# Designing an antibody against ribosomal protein bS16

How does a binder grip a surface where greasy side chains sit beside flexible lysines and exposed backbone? Each calls for different chemistry, and burying a polar group without a partner costs energy. Our target is small ribosomal subunit protein bS16 from Candidatus Roizmanbacteria, possibly just one domain of it, and our binder is an antibody Fv.

Target: MATTLRLFKIGKKGYHTFKIVAVDRRYKADGDYIEALGAYNPNVDPVAFELKKERFEYWTNKGAIISEGLGKLLKNKDIKKKL

Starting design: VH: EVQLQESGPSLVKPSQTLSLTCSVTGDSIDVDLWNWIRKFPGNKLEYMGYIIIFGFTAYNPSLESRISITRDTSKNQYYLQLNSVTTEDTATYFCARIQSYRRKIYWGQGTTLTVSS VL: QAVVTQESALTTSPGETVTLTCRSSTGAVTTDNYANWVQEKPDHLFTGLIGGTSNRIPGVPARFSGSLIGDKAALTITGAQTEDEAIYFCALRYSKYWVFGGGTKLTVL

The two are predicted to dock like this:
């Protein structure tokens, strides 16, 4: 089974933050994840963004899939500047 | 529409280094997988490897001692180097974008490279 | 190392439905293999048709469909046309690597 790297929404209506997580596709319905790789808070200016690049590489080297949502975030110009 | 175009020499001598460029238009080289694939005479295709965001690479183990894939995001290009070539490296070389989520493969135009004395 | 096997050649006629198959030596093909189908026409013209088992690449005619049939990935051409005469390769993903089949030459007479 492939592991997926994705955004995991946290918080309440009107103030959502995200963890960047590795999750086993078999268990994604349970809300569990294997490892937190970073965080994203779009509610602050400048936006807060952290990613453990070495853990990102570890999972992609194992064949992990990058979800559409995380992929779009990583393509964002303001986020690219923080990488 | 994303387009990929290979460029480089069409002839390389044995023992030299093969070097190819993939120029990408219509999207930036980033989170998707940016790949090299080659087709040998006789309809045999070989997956060579990729480069992904942050410059991380993965290579087919059969090539790992000889292959290097690099990129220049400012030029929106990525590159193949294959060292110590032999006539068995004669092939049509394709760059290819593979989507990070649905794994659709988008092929370049292909460039034929001959290794000969 | 996995081996991916395709029919070497198939013949069909205009208007007929033809199905090409793609088998894995490691077991049943699943959605985790992200089967891709690519068409090759003369001068190394590679055109992607299907990715992720069944997802048609934009611009590809609707007569091309991808599926899993039994233990194999399949490309079905519903109402084949003379311009569909080509070599068709499948690709299966194994973790971070891809393995290609030997290609099926489709003749449309």
């Amino acid at each position: 089974m492939a592991t997926t790297l994705r955004l995991f929404k946290i918080g309440k209506k009107g103030y959502h933050t995200f963890k960047i997580v590795a999750v086993d596709r078999r268990y994604k319905a349970d809300g569990d994840y294997i490892e937190a790789l970073g965080a994203y808070n779009p509610n602050v200016d400048p936006v807060a963004f952290e990613l453990k690049k070495e853990r990102f590489e570890y999972w992609t080297n194992k064949g992990a899939i990058i979800s559409e949502g995380l992929g779009k975030l990583l393509k964002n110009k303001d986020i690219k500047k923080k990488l | 529409e994303v387009q990929l175009q290979e460029s480089g020499p069409s002839l390389v001598k044995p023992s030299q280094t093969l070097s190819l460029t993939c120029s990408v238009t219509g999207d930036s080289i980033d989170v998707d997988l940016w790949n090299w694939i080659r087709k040998f005479p006789g309809n045999k295709l070989e997956y060579m490897g990729y480069i992904i965001i942050f410059g991380f690479t993965a290579y087919n183990p059969s090539l790992e001692s000889r292959i290097s894939i690099t990129r220049d995001t400012s030029k929106n290009q990525y590159y193949l180097q294959l060292n110590s070539v032999t006539t068995e490296d004669t092939a049509t070389y394709f760059c290819a974008r593979i989507q990070s989520y649905r794994r659709k493969i988008y092929w370049g135009q292909g460039t034929t490279l001959t290794v000969s004395s | 190392q996995a081996v991916v096997t395709q029919e070497s050649a198939l013949t069909t006629s205009p208007g007929e439905t033809v199905t090409l198959t793609c088998r894995s030596s490691t077991g049943a093909v699943t959605t985790d293999n992200y089967a891709n189908w690519v068409q090759e026409k003369p001068d190394h013209l590679f055109t992607g048709l299907i990715g992720g088992t069944s997802n048609r690449i934009p611009g590809v005619p609707a007569r091309f469909s991808g599926s899993l049939i039994g233990d194999k990935a399949a490309l079905t051409i519903t109402g084949a046309q003379t311009e569909d005469e080509a070599i068709y390769f499948c690709a299966l993903r194994y973790s971070k690597y891809w393995v290609f089949g030997g290609g099926t030459k489709l003749t449309v007479l």

All structures here, and all outcomes judged from their interfaces, are computed rather than measured. Numbering runs sequentially along each chain, not by an antibody convention. Binder residues are labelled heavy or light, and unlabelled residues belong to the target. Each variant is built on and compared with the baseline, the best design so far.

## The lysine contacts and the aromatic patch

We begin with heavy D32T and heavy Y101H. Heavy Asp32 forms a salt bridge with Lys75, while heavy Tyr101 lies against Ser67 and Glu68. The predicted call: much worse. The variant has no reliable docked position, so we cannot separate the lost charge from the smaller ring.

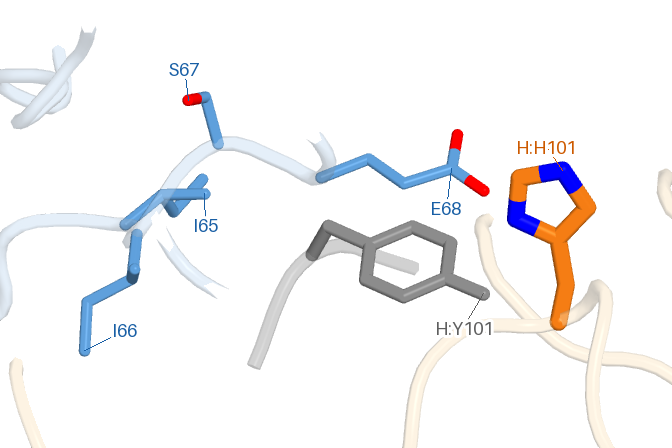
Heavy Y101H, laid onto the baseline pose near Ile65, Ile66, Ser67 and Glu68, with the old side chain gray, the new one orange and target residues blue. In every panel, a dashed line is a polar contact in that particular model; some don't hold up in repeat predictions, and the text doesn't count them.

Next come heavy F54Y and heavy F56N. Heavy Phe54 rests on Leu51, Lys53, Phe56 and Leu83, and heavy Phe56 on the target's Lys53, Phe56 and Glu57. Their status: predicted affinity falls far below the baseline. No trustworthy pose emerges. Both changes add polarity, which plausibly suits this largely greasy patch poorly.

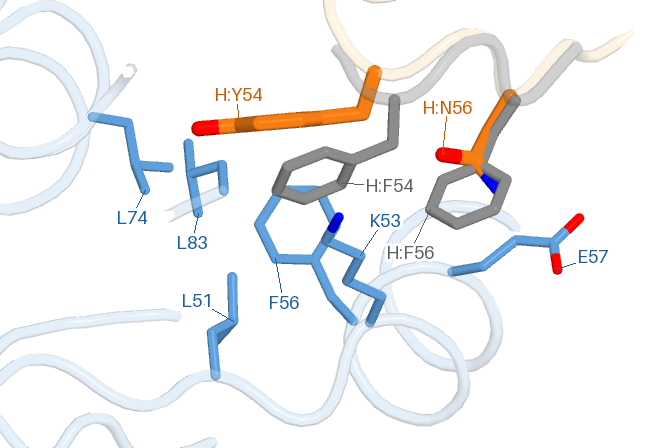
Heavy F54Y and F56N, overlaid on the baseline pose beside the target's Leu51, Lys53, Phe56, Glu57 and Leu83.

Heavy F56V replaces the ring lying on the target's Lys53, Phe56 and Glu57, while light K96T replaces a lysine hydrogen-bonded to Asn61. Think of the pair as a downgrade to predicted binding. The valine touches Glu57 and Asn61, and the threonine meets Lys62. Shorter reach probably costs both the ring packing and the hydrogen bond.

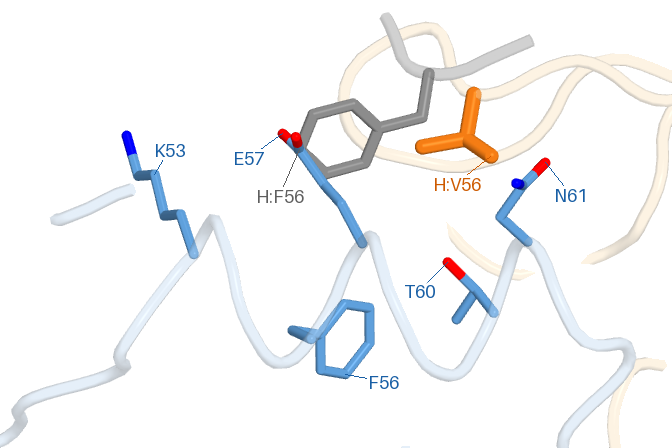
Heavy F56V with the target's Lys53, Phe56, Glu57, Thr60 and Asn61.

Now take heavy D32Y with light R93L. The aspartate pairs with Lys75, and the arginine donates a hydrogen bond to the Gly63 backbone. We annotate this variant as strongly affinity-reducing in the model. Its placement is uncertain, but neither new side chain could reproduce its predecessor's interaction.

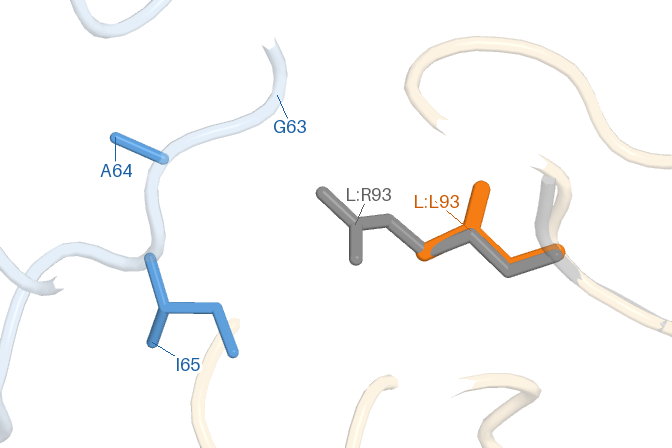
Light R93L, placed on the baseline pose near Gly63, Ala64 and Ile65.

Heavy S100T and heavy Y101V alter neighbours in CDR-H3. The serine touches Ile66 and bonds to it backbone to backbone, and the tyrosine covers Ser67 and Glu68. The computed call is much worse, with no dependable pose. Both replacements branch at the beta carbon, which may constrain the loop unfavorably.

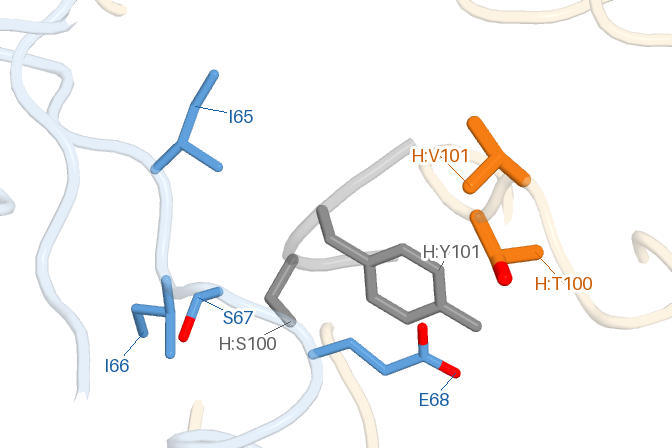
Heavy S100T and Y101V, superimposed on the baseline pose along Ile65, Ile66, Ser67 and Glu68.

Heavy D32G removes a partner of Lys75, and heavy I52N changes a residue that only grazes Thr60 and Ile66. As for status, expected affinity is sharply diminished. The model cannot settle on a complex. Lost charge, added flexibility or polarity near Ile66 could each contribute.

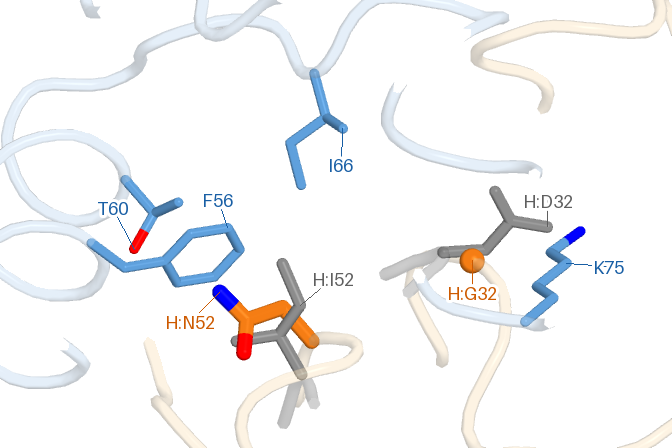
Heavy I52N and D32G, laid onto the baseline pose with the target's Phe56, Thr60, Ile66 and Lys75.

Consider heavy F54E with heavy S100F. The old phenylalanine sits against the target's Leu51, Lys53, Phe56 and Leu83, and the serine against Ile66. Think of this as a large predicted downgrade. No convincing pose is found. A carboxylate among leucines is probably costly, and the new ring may crowd CDR-H3.

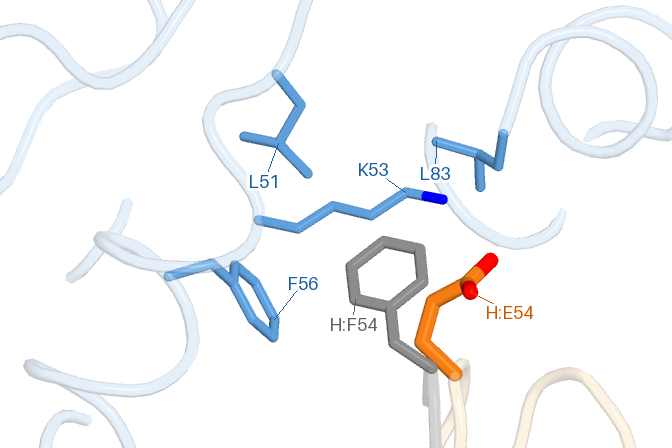
Heavy F54E, overlaid on the baseline pose among the target's Leu51, Lys53, Phe56 and Leu83.

## Along the target's backbone

Heavy L33Y changes a residue with no steady target contact, and light S95A removes a hydroxyl from one that bonds to the Lys62 backbone. The annotation: predicted to enhance affinity. Both changes enter the baseline. Heavy Tyr33 packs on Thr60 and hydrogen-bonds to the backbone of Thr60 and Ala64, while the alanine only brushes the target. The tyrosine's reach and hydroxyl offer a likely explanation, though its effect is not isolated.

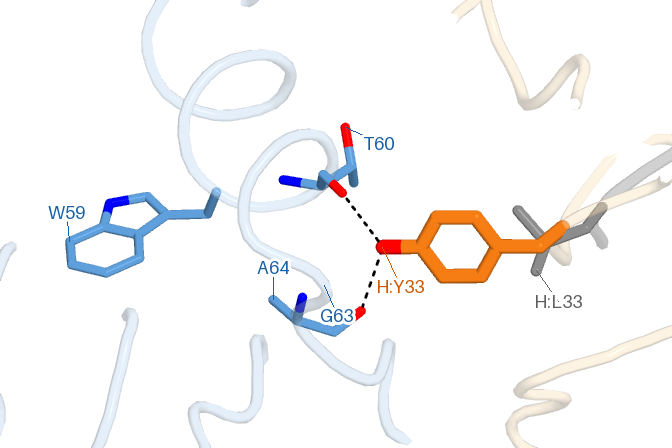
Heavy L33Y beside Trp59, Thr60, Gly63 and Ala64.

Heavy Y33F deletes that hydroxyl facing Thr60 and Ala64, and heavy F54I replaces the ring on the target's Leu51, Lys53, Phe56 and Leu83. Our call from the prediction: much worse. There is no reliable pose to inspect. Both replacements are hydrophobic, so greasiness alone seems insufficient.

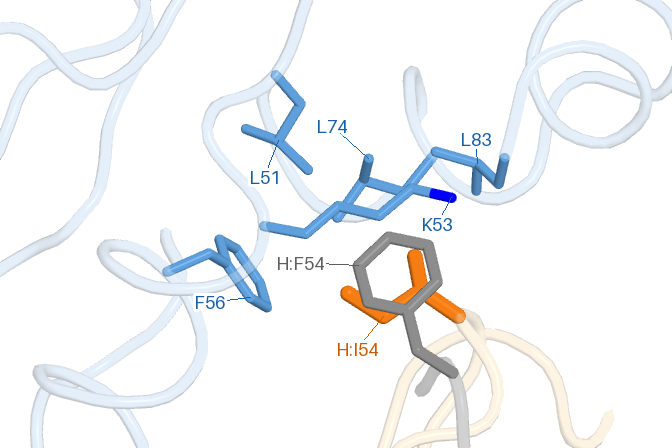
Heavy F54I with the target's Leu51, Lys53, Phe56, Leu74 and Leu83.

We turn to heavy Y101L and light R93L. In this baseline, the tyrosine spans Ile66, Ser67, Glu68, Gly71 and Lys75, hydrogen-bonding to the last. The arginine touches Gly63 and bonds to the Thr60 backbone. The status is diminished predicted affinity. Heavy Leu101 skims the surface, light Leu93 makes no lasting contact, and heavy Tyr33 loses Thr60. The leucines apparently lack the needed reach or polar groups.

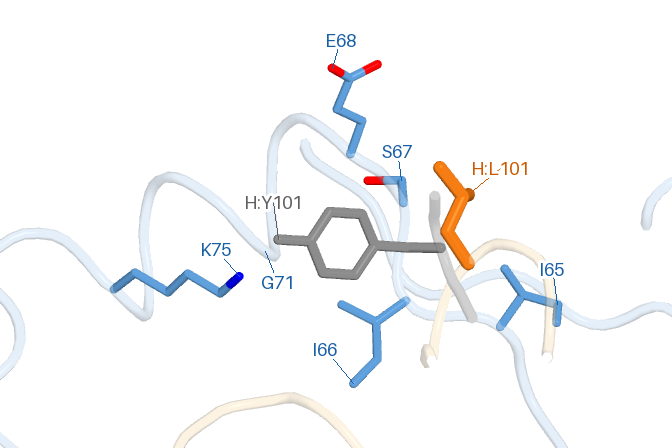
Heavy Y101L near Ile65, Ile66, Ser67, Glu68, Gly71 and Lys75.

Heavy I53L reshapes a side chain touching the target's Phe56 and Leu74, while heavy R103Q neutralizes one that currently has no steady partner. Think of these as an upgrade to modelled binding, and both carry forward. The leucine also reaches Leu83, and the glutamine packs on Ile65. Better packing may be responsible, but the whole pose shifts: heavy Asp32 regains its salt bridge as heavy Asp27 and heavy Asp30 lose theirs.

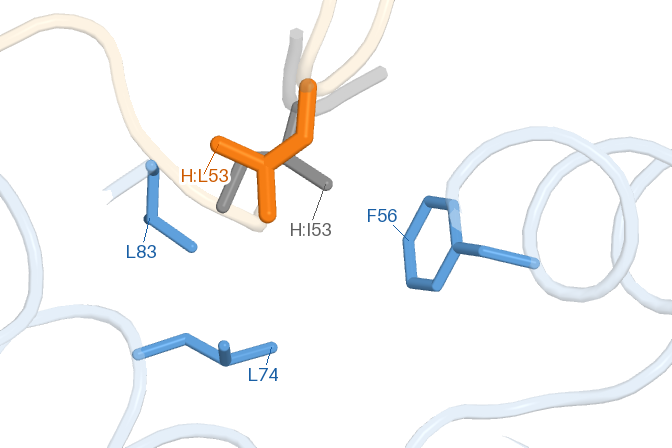
Heavy I53L against the target's Phe56, Leu74 and Leu83.

Heavy S28L replaces a serine hydrogen-bonded to Lys80, and heavy Y33K a tyrosine bonded to the Ala64 backbone. We annotate the pair as strongly reducing predicted affinity. Both new residues make only glancing contact, and packing on Thr60, Gly71 and Leu74 is lost elsewhere. A flexible lysine is probably a poor substitute for a ring that holds its donor in place.

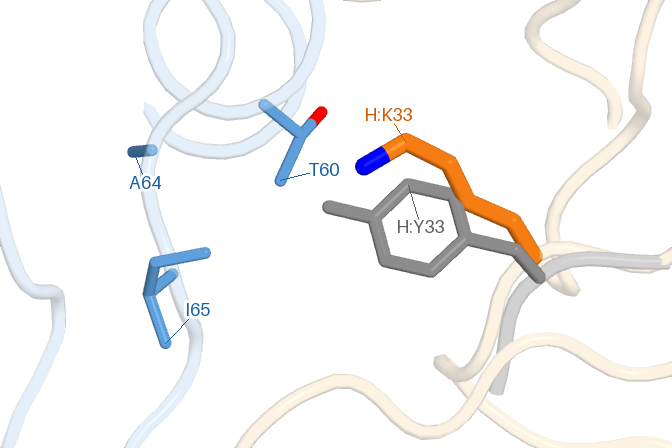
Heavy Y33K near Thr60, Ala64 and Ile65.

## The charged edge and CDR-H3

Heavy D32L replaces the aspartate paired with Lys75, and light K96Y the lysine that hydrogen-bonds to Asn61 and its backbone. The predicted call: worse. The leucine packs on Ile66 and Lys75, while the tyrosine touches Asn61 and bonds only backbone to backbone. Packing seems not to repay the lost polar contacts, even though heavy Asp27 and heavy Asp30 recover their salt bridges.

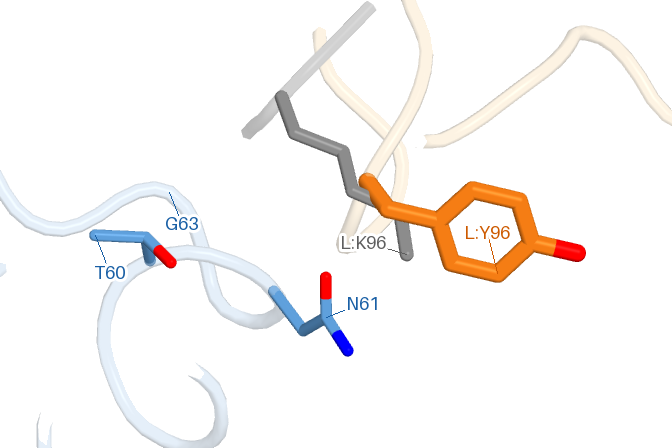
Light K96Y beside Thr60, Asn61 and Gly63.

Heavy D32E lengthens the acid facing Lys75, and heavy Y101R replaces the ring now lying along Ile65 through Glu68. Their status: computed affinity is greatly diminished. Yet the glutamate keeps the Lys75 salt bridge, and the arginine forms one with Glu68. Charge pairs evidently do not guarantee improvement, and the reduced packing along this stretch may matter more.

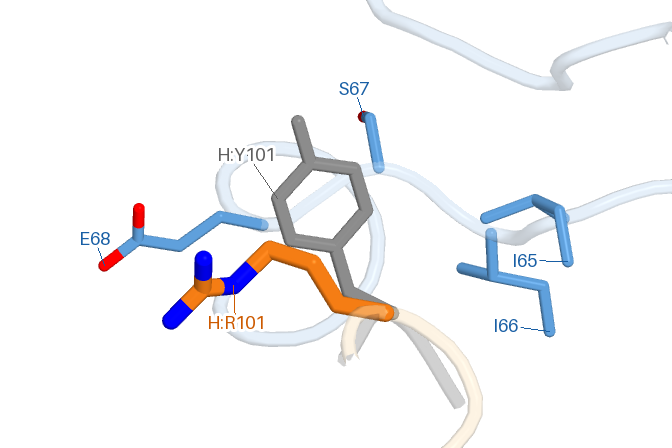
Heavy Y101R, from the variant with heavy D32E, alongside Ile65, Ile66, Ser67 and Glu68.

Heavy Y101R, replacing that same ring, now comes with heavy D30E, at an aspartate resting on Lys75. Think of this as a large downgrade to expected binding. The arginine packs only on Ile65, the glutamate grazes Lys80, and heavy Asp32 loses its salt bridge. The shared arginine is a natural suspect, although it never appears alone.

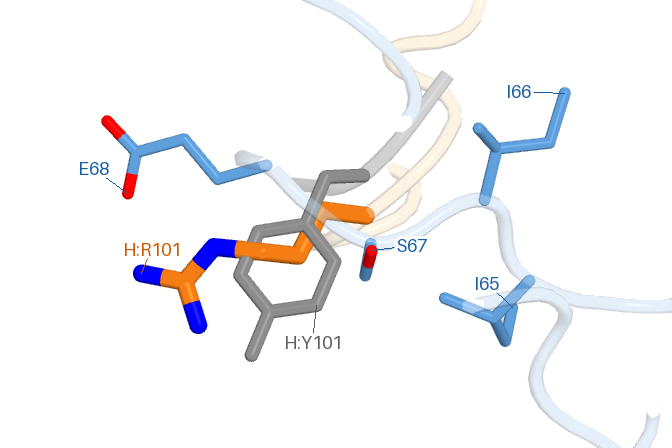
Heavy Y101R, from the variant with heavy D30E, near Ile65, Ile66, Ser67 and Glu68.

Heavy D30S and heavy D32L remove acids that respectively pack against and pair with Lys75. The annotation is affinity-reducing, as predicted by the model. The serine scarcely meets Lys80, the leucine rests on Lys75, and heavy Val31 loses Ile66 and Gly71. Less negative charge probably weakens the loop's hold beside these lysines.

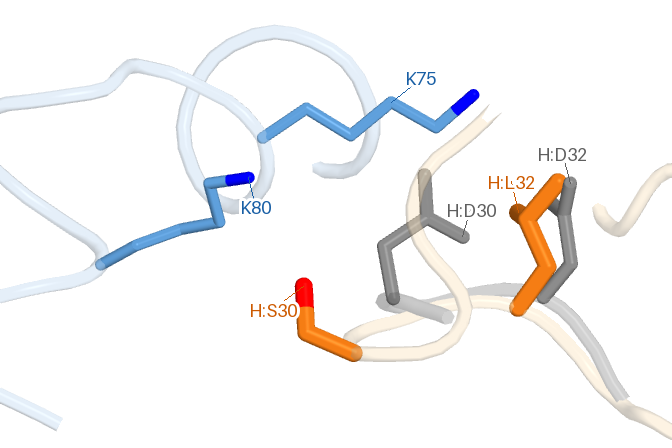
Heavy D30S and D32L with Lys75 and Lys80.

Heavy Q99P changes a residue without steady contact, and heavy S100G changes the serine that packs on Ile66 and shares a backbone hydrogen bond with it. The predicted call: better, so both join the baseline. The proline just brushes Ile65 and the glycine has no stable contact, while heavy Asp27 and heavy Asp30 regain salt bridges with Lys75 and Lys80. Local contacts do not explain the gain, which may come from a changed loop shape.

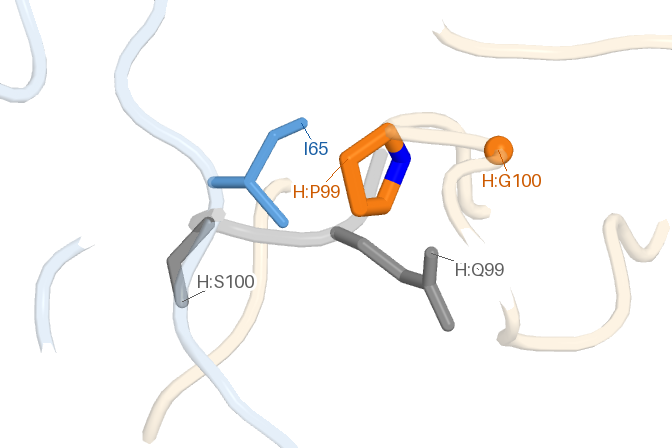
Heavy Q99P and S100G near Ile65, with the previous binder laid onto the new pose.

## What this target wants

The best design overall carries heavy L33Y, I53L, Q99P, S100G and R103Q, plus light S95A. It is predicted to bind far better than the start, with a confidently modelled interface.

Final design: VH: EVQLQESGPSLVKPSQTLSLTCSVTGDSIDVDYWNWIRKFPGNKLEYMGYIILFGFTAYNPSLESRISITRDTSKNQYYLQLNSVTTEDTATYFCARIPGYRQKIYWGQGTTLTVSS VL: QAVVTQESALTTSPGETVTLTCRSSTGAVTTDNYANWVQEKPDHLFTGLIGGTSNRIPGVPARFSGSLIGDKAALTITGAQTEDEAIYFCALRYAKYWVFGGGTKLTVL

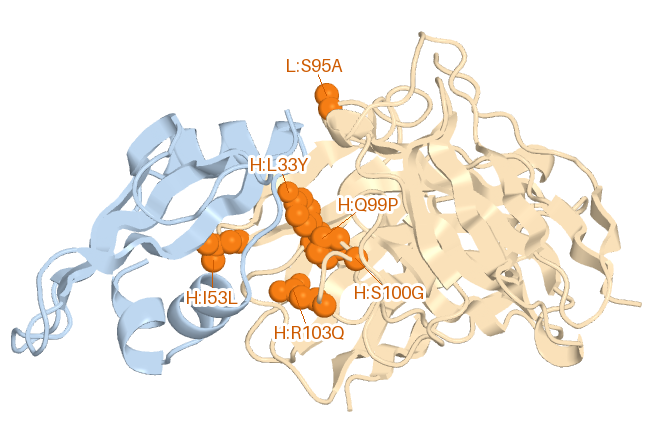
The whole final complex, with the target pale blue, the binder pale orange and side chains that differ from the start as orange spheres.

Because changes come in pairs, preferences at single positions remain inferences. The predictions favor hydrophobic cover for the target's Leu51, Phe56, Ile66, Leu74 and Leu83, supplied by heavy Val31, Ile52, Leu53, Phe54 and Phe56. They favor aspartates at heavy positions 27, 30 and 32, facing Lys75 and Lys80.

Around the backbone from Thr60 to Ala64, they favor hydrogen bonding from heavy Tyr33, heavy Tyr50, light Arg93 and light Lys96. In CDR-H3, they favor proline and glycine followed by heavy Tyr101, which in this design lies on Arg25 and Ile65.

The models argue against shrinking the aromatic residues or making them more polar, replacing heavy Asp32, enlarging heavy position 100, and giving up broad ring packing for a salt bridge.